# Mutating a minibinder against a Blautia helix-turn-helix protein

A phenylalanine on one of the target's helices dominates this site, with binder side chains gathered around its ring. Beside it lie a tyrosine and an aliphatic patch, edged by charged residues. The target is a helix-turn-helix domain-containing protein from Blautia, possibly just one domain of it, and its partner is an 80-residue minibinder.

Target sequence: MAKYKAQITEMDIEIIKKMAANDMNVTQTALGLNYHRNTVVYHLEKIERITGHNPYSFYGLVELISKFG

Starting binder: DPGETEEEWRRRRQRAVDAFAAAAKGIDEQIASGRPTKAELERMAREARRLMRRVVRIDPSLALLEVLFEGRYRRALAAM

The predicted pose of the binder on its target:
Amino acid sequence: MAKYKAQITEMDIEIIKKMAANDMNVTQTALGLNYHRNTVVYHLEKIERITGHNPYSFYGLVELISKFG
Amino acid sequence: DPGETEEEWRRRRQRAVDAFAAAAKGIDEQIASGRPTKAELERMAREARRLMRRVVRIDPSLALLEVLFEGRYRRALAAM
């Protein structure tokens, strides 16, 4: 389904990958990307809203990585 | 591969991802209700890891799933 491409940005994908690499730890994700924690939270909420997959959960990240990886 | 279309490859890839996810979910369910021994957890993790490696063989771009799974398994083991 191609509808995600226009709404999911490279920054969103970067955050998805960093969440996976940091074991779903938002604080470590923000530190690793040099973003404020609130910026990461905003993007994670956007990702869930657009895709329907919870990026705070293992299963949500499996689906997100399979789509965007 | 002239014998496999892109749609066939995507279905095969998705089936492999689903099998991995189901094995990982089985680990979580066993921890929540079955109270596995360390040896049982290790056995279930080995099975899930085999399935994850199949995913990566089909589509190497999904290699990050290995990092994600190992992090979760390490946490589960430490919590015992």
């Amino acid at each position: 389904m191609a509808k995600y491409k226009a709404q999911i940005t490279e920054m969103d994908i970067e955050i998805i990958k960093k969440m996976a690499a940091n074991d779903m730890n938002v604080t470590q994700t923000a530190l690793g990307l040099n973003y404020h924690r609130n910026t990461v939270v905003y993007h994670l909420e956007k990702i869930e809203r657009i895709t329907g997959h919870n990026p705070y959960s293992f299963y949500g990240l499996v689906e997100l990585i399979s789509k965007f990886g | 591969d002239p014998g496999e279309t892109e749609e066939e490859w995507r279905r095969r890839r998705q089936r492999a991802v689903d099998a991995f996810a189901a094995a990982a979910k089985g680990i979580d369910e066993q921890i929540a209700s079955g109270r596995p021994t360390k040896a049982e957890l290790e056995r279930m993790a080995r099975e899930a890891r085999r399935l994850m490696r199949r995913v990566v063989r089909i589509d190497p771009s999904l290699a990050l799933l290995e990092v994600l799974f190992e992090g979760r398994y390490r946490r589960a083991l430490a919590a015992m």

The structures here are computed, so every effect on binding is a prediction, not a measurement. Each design is made from, and compared with, the best so far, which we call the incumbent.

## Val17→Leu

Binder Val17, in helix 1, grazes target Val62 and Ser66. Leucine here registers as no real change from the incumbent in predicted binding. It settles more closely against Ser66, but probably gains little from a small polar partner. The starting design stays.

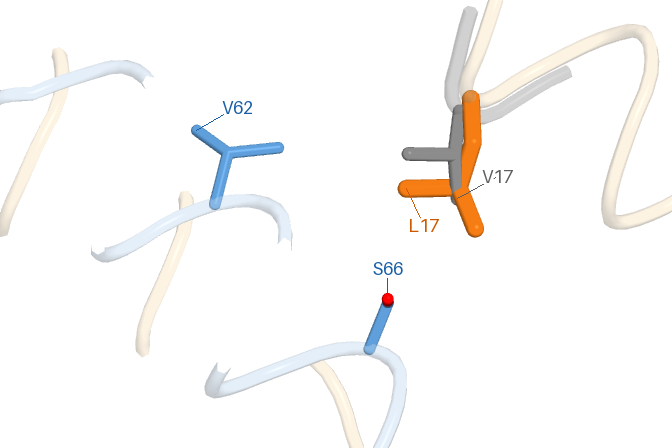
Val17→Leu beside target Val62 and Ser66, with the old side chain gray, the new one orange and target residues blue. Dashes in these pictures mark polar contacts in a single prediction; only those that persist from model to model count as bonds in the text.

## Ser61→Lys and Arg72→Met

Binder Ser61, in a loop, brushes target Gly69, while Arg72 in helix 3 lies against target Phe58. With both mutations made, binding would probably be greatly improved, and this becomes the incumbent. Lys61 still only brushes Gly69, and Met72 keeps the ring contact. Methionine plausibly covers Phe58 without the cost of partly burying a charge, though neither mutation is tested alone.

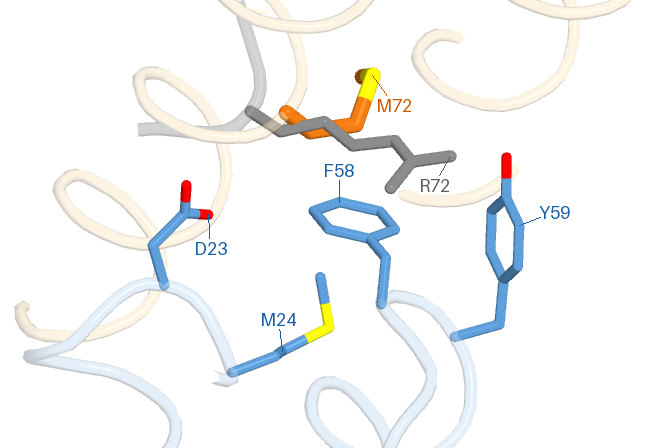
Arg72→Met among target Asp23, Met24, Phe58 and Tyr59.

## Gly26→Arg

Binder Gly26, in helix 1, has no lasting contact with the target. Arginine is predicted to leave binding about the same and is not kept. It finds no partner either, which likely explains the indifference.

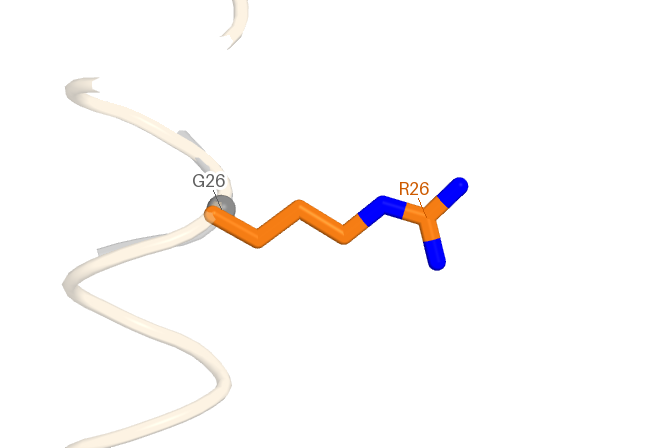
Gly26→Arg, with no target residue near enough to draw.

## Asp28→Tyr and Leu64→Tyr

Binder Asp28 in helix 1 hydrogen-bonds to target Tyr59, and Leu64 in helix 3 nestles among target Lys17, Ala20, Ala21 and Ile65. With both tyrosines in place, binding is expected to decrease relative to the incumbent. Tyr64 keeps the same neighbours, while Tyr28 trades the hydrogen bond for contact with Phe58. Binder Leu62 leaves Ile65, and hydrogen bonds rearrange around binder Arg13 and Gln14. Either bulky ring could be nudging the binder out of position.

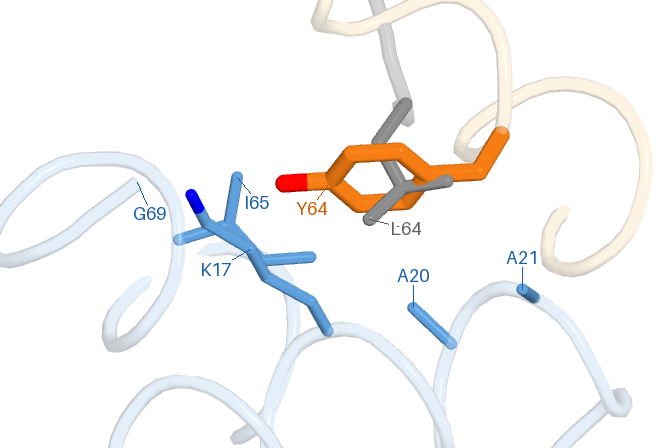
Leu64→Tyr with target Lys17, Ala20, Ala21 and Ile65.

## Leu62→Phe and Gly71→Arg

The binder's loop residue Leu62 rests on target Ile65, and Gly71 in helix 3 just reaches target Asp23. The main point is that this pair greatly weakens the modelled interaction. Phe62 adds target Ser66 and Arg71 forms a salt bridge with Asp23, but binder Val67 and Leu68 lose target Ala21 and Leu61, respectively. The added bulk may lever helix 3 away, costing more than the salt bridge repays.

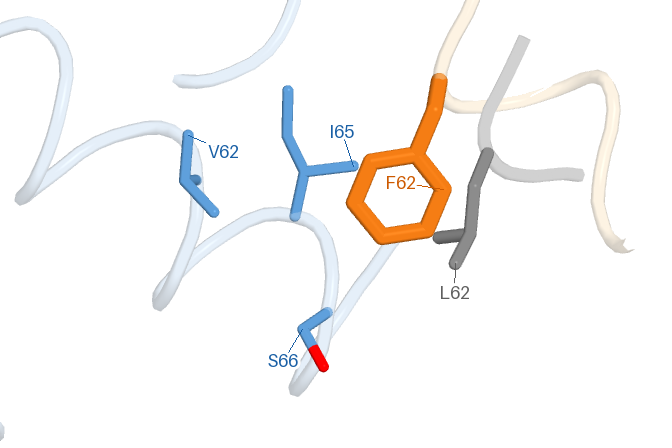
Leu62→Phe near target Val62, Ile65 and Ser66.

## Ala24→Ile and Arg75→Asn

Binder Ala24 in helix 1 sits against target Phe58, and Arg75 in helix 3 makes a salt bridge with target Asp23. With these mutations introduced, predicted affinity falls sharply. Ile24 still meets Phe58, but Asn75 hardly reaches Asp23, and binder Lys25 comes off target Tyr59. Both the lost charge pair and crowding at the ring are plausible causes.

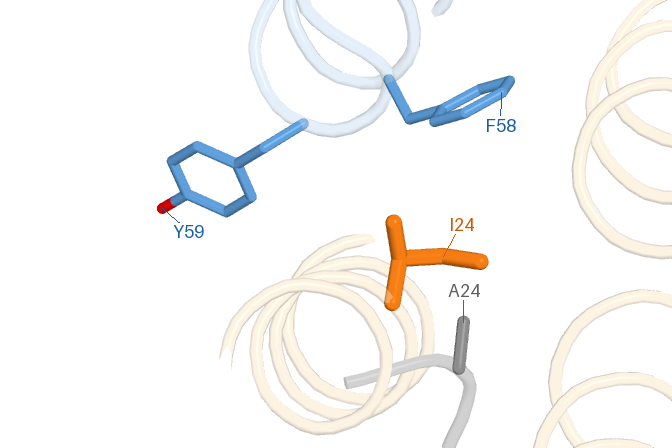
Ala24→Ile beside target Phe58 and Tyr59.

## Ala21→Met and Leu68→Tyr

The binder's Ala21, in helix 1, skims target Tyr59, while its Leu68, in helix 3, fits among target Ala20, Phe58 and Leu61. This design comes out as a large predicted regression from the incumbent. The binder cannot be placed reliably, so there are no new contacts to interpret, although both mutations add bulk at the interface.

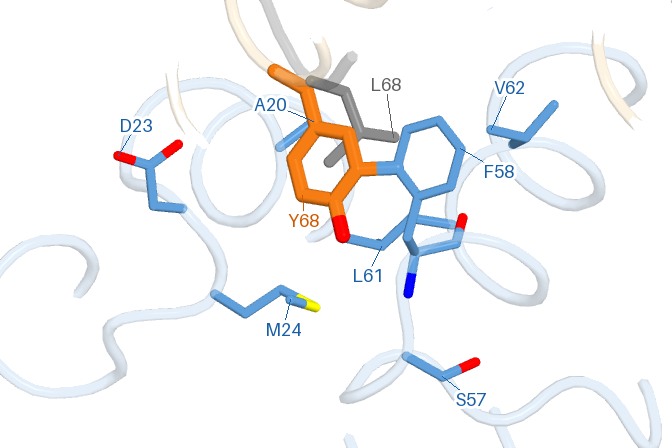
Leu68→Tyr with nearby target residues including Ala20, Phe58 and Leu61.

## Asp18→Asn and Leu68→Tyr

Binder Asp18 in helix 1 lies near the like charge of target Glu63, and Leu68 again starts among target Ala20, Phe58 and Leu61. Were this pair made, binding would probably be severely compromised. Asn18 removes the repulsion and has no steady partner. Tyr68 spreads to target Met24, Val62 and Ile65 and hydrogen-bonds to the backbone of Ser57 and Phe58, while binder Asp28 shifts its hydrogen bond from target Tyr59 to the Phe58 backbone. More contact need not mean a better fit: tyrosine may be too large and polar for this hollow.

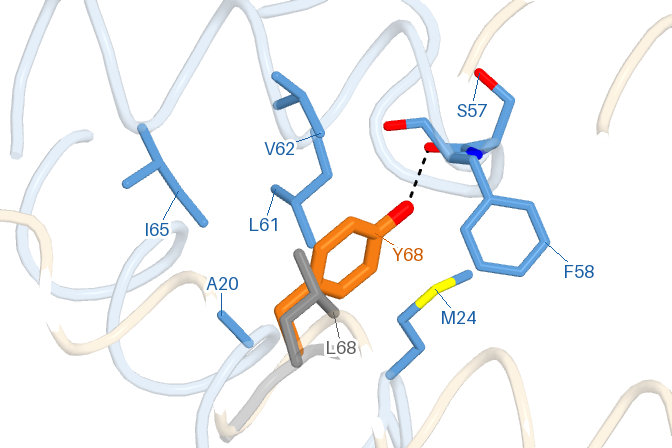
Leu68→Tyr amid target Ala20, Met24, Ser57, Phe58, Leu61, Val62 and Ile65.

## Arg13→Ala and Leu64→His

Binder Arg13 in helix 1 hydrogen-bonds to the backbone of target Ser66, and Leu64 spans target Lys17, Ala20, Ala21 and Ile65. The calculation predicts weaker binding for this pair. Ala13 falls short of the target, and His64 keeps only the alanines. The missing hydrogen bond may matter, and histidine, like tyrosine earlier, may suit this largely aliphatic patch less well than leucine.

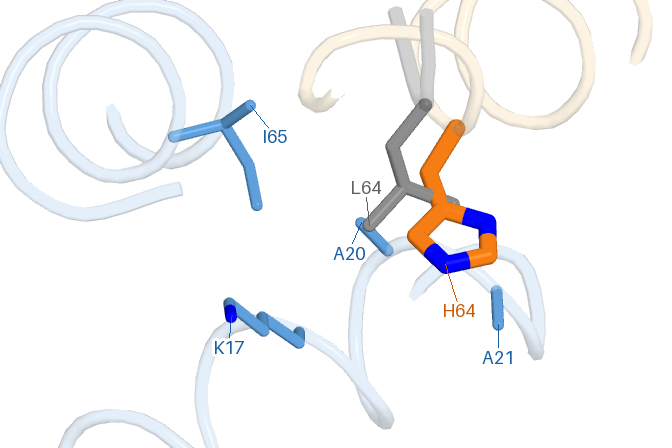
Leu64→His with target Lys17, Ala20, Ala21 and Ile65.

## Phe20→Arg

Binder Phe20, in helix 1, leans its ring on target Phe58. Once arginine replaces it, binding is expected to drop far below the incumbent's. No dependable arrangement of the complex emerges, so contacts cannot explain the loss. A likely cause is putting a charge where a ring covered hydrophobic surface.

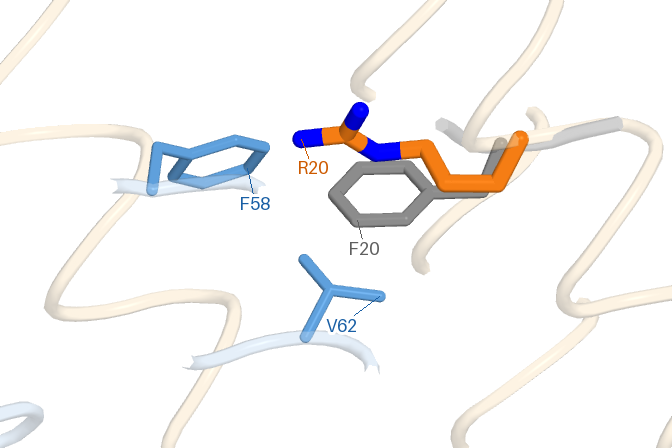
Phe20→Arg near target Phe58 and Val62.

## Gly71→Lys

Binder Gly71 makes only glancing contact with target Asp23. What matters about lysine here is that it greatly weakens the predicted interaction. It lies against Asp23, but binder Val67 loses target Ala21, just as in the Arg71 design. This time the mutation stands alone, suggesting that a long side chain disturbs the close approach of helix 3 even when its charge is complementary.

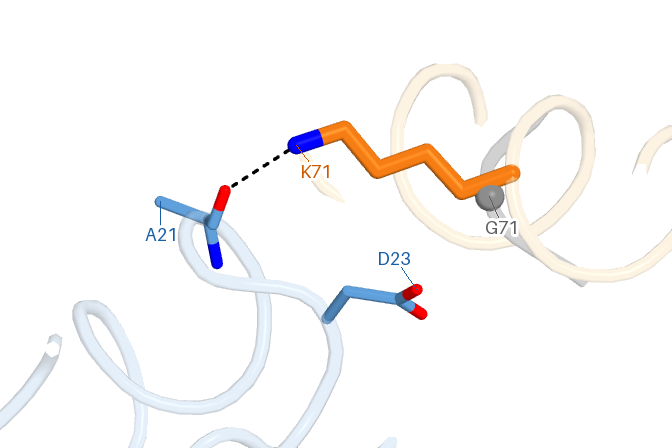
Gly71→Lys beside target Ala21 and Asp23.

## Leu62→Phe and Leu68→Met

Binder Leu62 touches target Ile65, and Leu68 occupies the hollow by target Phe58. On introducing both mutations, computed affinity falls steeply. Phe62 again adds target Ser66 and Met68 extends to Ile65, but binder Leu65 loses Ile65, and binder Arg13 and Val17 let go of Ser66. The newcomers seem to displace existing partners, though their shares of the loss cannot be separated.

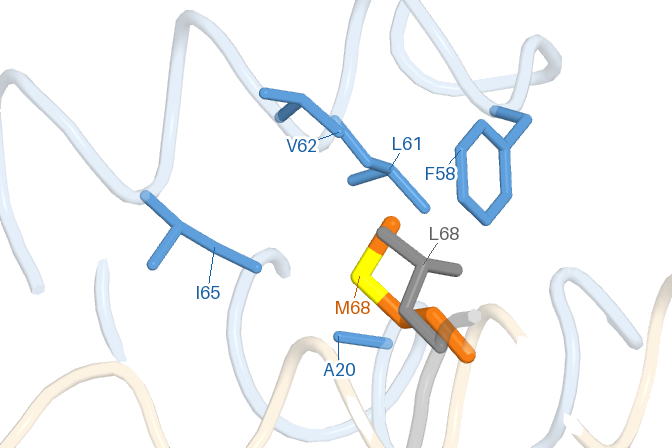
Leu68→Met among target Ala20, Phe58, Leu61, Val62 and Ile65.

## Lys25→Glu and Leu68→Ile

Binder Lys25 in helix 1 lies along target Tyr59, and Leu68 meets target Ala20, Phe58 and Leu61. The prediction is a major step back from the incumbent. Both positions keep their partners, Ile68 adds target Val62, and binder Val17 slips off target Ser66, which hardly explains so large a loss. Isoleucine's branching may fit poorly, or glutamate may be unwelcome on the face bearing target Glu63.

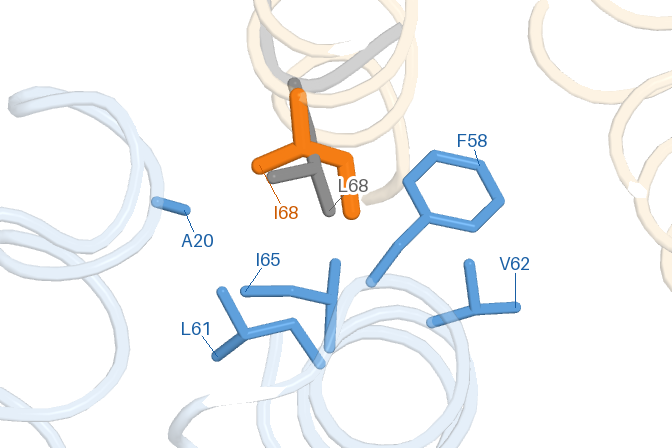
Leu68→Ile among target Ala20, Phe58, Leu61, Val62 and Ile65.

## Ala24→Leu

Binder Ala24 presents just a methyl group to target Phe58. If it became leucine, binding would probably suffer badly. Leu24 still touches the ring, but binder Asp28 loses its hydrogen bond to target Tyr59. The Ile24 design also disturbed a Tyr59 contact, so space here appears limited.

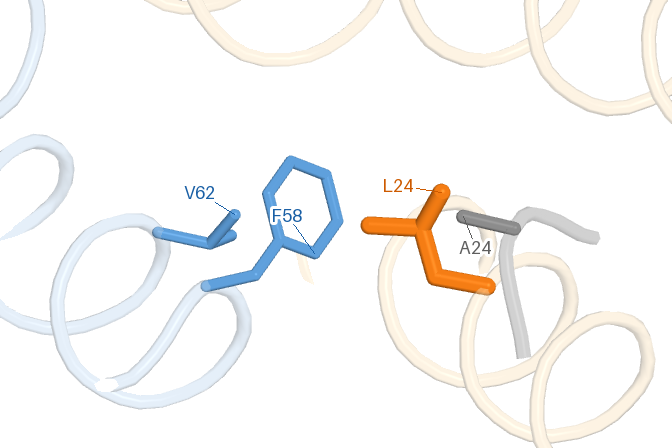
Ala24→Leu beside target Phe58 and Val62.

## Ile27→Leu

Binder Ile27, in helix 1, makes no persistent target contact. Leucine is predicted to strengthen binding and joins the incumbent. It too stays clear of the target, but other contacts shift. Binder Phe20 moves from target Phe58 to Val62, binder Asp28 meets Phe58, and binder Leu62 reaches target Gly69. Binder Val17 leaves target Ser66, and binder Asp18 escapes target Glu63. Repacking within the binder may be reseating helix 1.

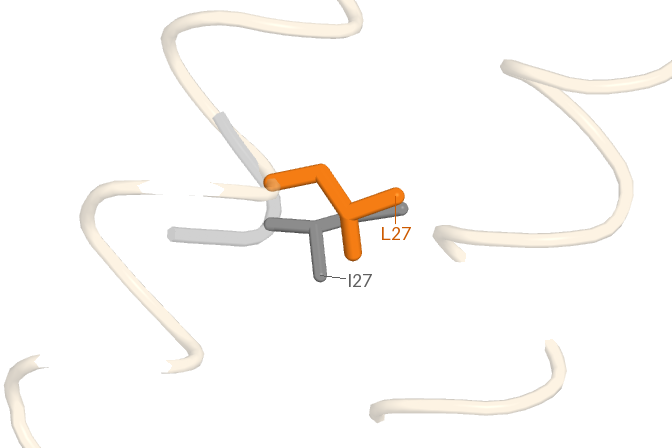
Ile27→Leu, with the old binder laid onto the new pose and no target residue near enough to draw.

## Ala63→Ser and Ala76→Val

Neither of these alanines in binder helix 3 steadily touches the target. With both replaced, binding is expected to increase over the incumbent, and both mutations carry forward. Ser63 and Val76 also stay off the target, but binder Met72 now reaches target Met24. A subtle adjustment of the helix is plausible, though the contacts do not tell us which mutation is responsible.

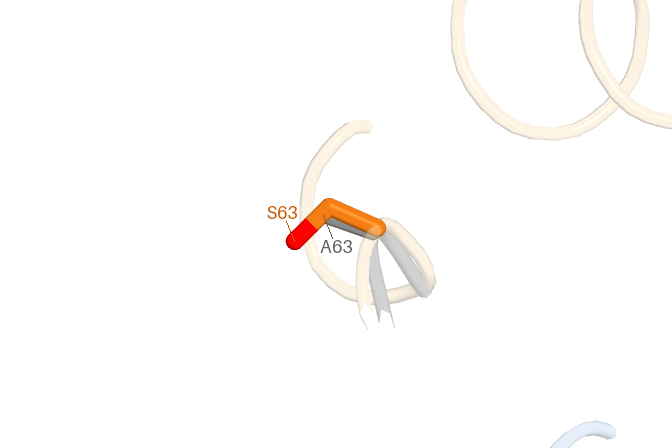
Ala63→Ser, with no target residue within drawing distance.

## Phe20→Ile and Met72→Ile

Binder Phe20 now rests on target Val62, and Met72 bridges target Met24 and Phe58. The upshot of these isoleucines is a much weaker modelled interaction. Both keep those partners, and Ile72 adds a backbone hydrogen bond to target Asp23. Elsewhere binder Ala24 slides from target Val62 to Tyr59, while binder Asp28 and Leu62 lose their packing against target Tyr59 and Gly69, respectively. Shorter, β-branched side chains may fail to reproduce the fit despite being hydrophobic.

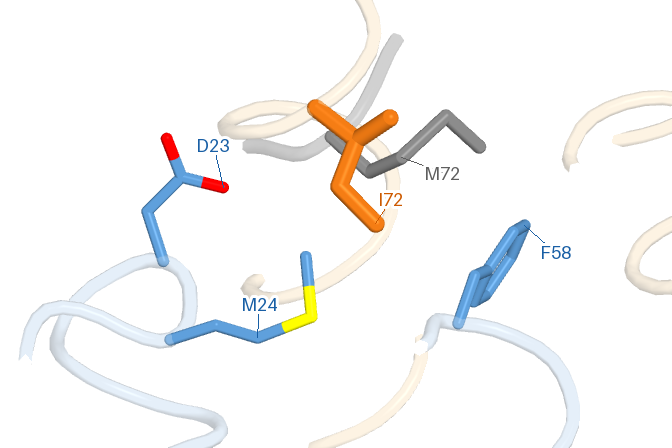
Met72→Ile with target Asp23, Met24 and Phe58.

## Ala21→Met and Lys25→Asn

Binder Ala21 lightly contacts target Tyr59, Val62 and Glu63, and binder Lys25 lies along Tyr59. With this pair introduced, predicted affinity drops heavily. Met21 presses on Tyr59 and Val62, and Asn25 retains Tyr59, but binder Ala24 loses Val62, and binder Asp28 loses both target Phe58 and its hydrogen bond to the Tyr59 backbone. Methionine may act as a wedge, consistent with the earlier Met21 design, although neither isolates it.

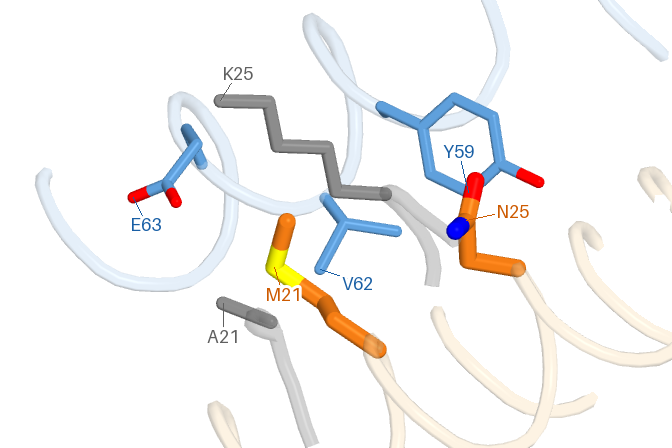
Ala21→Met and Lys25→Asn beside target Tyr59, Val62 and Glu63.

## What the target wants from a binder

The best design carries Ile27→Leu, Ser61→Lys, Ala63→Ser, Arg72→Met and Ala76→Val. It is predicted to bind far better than the start, with a confidently modelled interface.

Final binder: DPGETEEEWRRRRQRAVDAFAAAAKGLDEQIASGRPTKAELERMAREARRLMRRVVRIDPKLSLLEVLFEGMYRRVLAAM

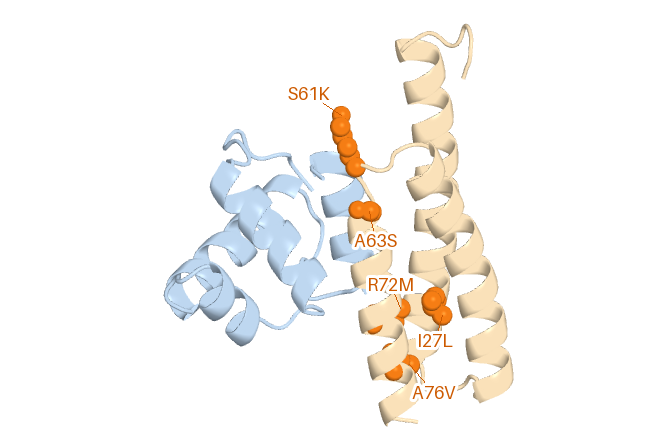
The whole final complex, with the target pale blue, the binder pale orange and side chains that differ from the start as orange spheres.

The predictions favor a snug hydrophobic cover for target Phe58, supplied by binder Ala24, Leu68, Phe69 and Met72. Binder Phe20, Leu62, Leu64 and Leu65 extend it across target Val62, Ile65, Ala20 and Ala21. Around the rim, they favor keeping binder Arg75 paired with target Asp23, binder Lys25 and Asp28 on target Tyr59, and binder Arg13 at the backbone of target Ser66.

They argue against bulk at binder positions 24 and 71, and probably 21, and against arginine at 20. Leucine looks safest at 62, 64 and 68, although every replacement there comes with a second mutation. Extra contacts often accompany weaker predicted binding, so the models favor preserving the close fit and exploring conservative mutations away from the contact surface.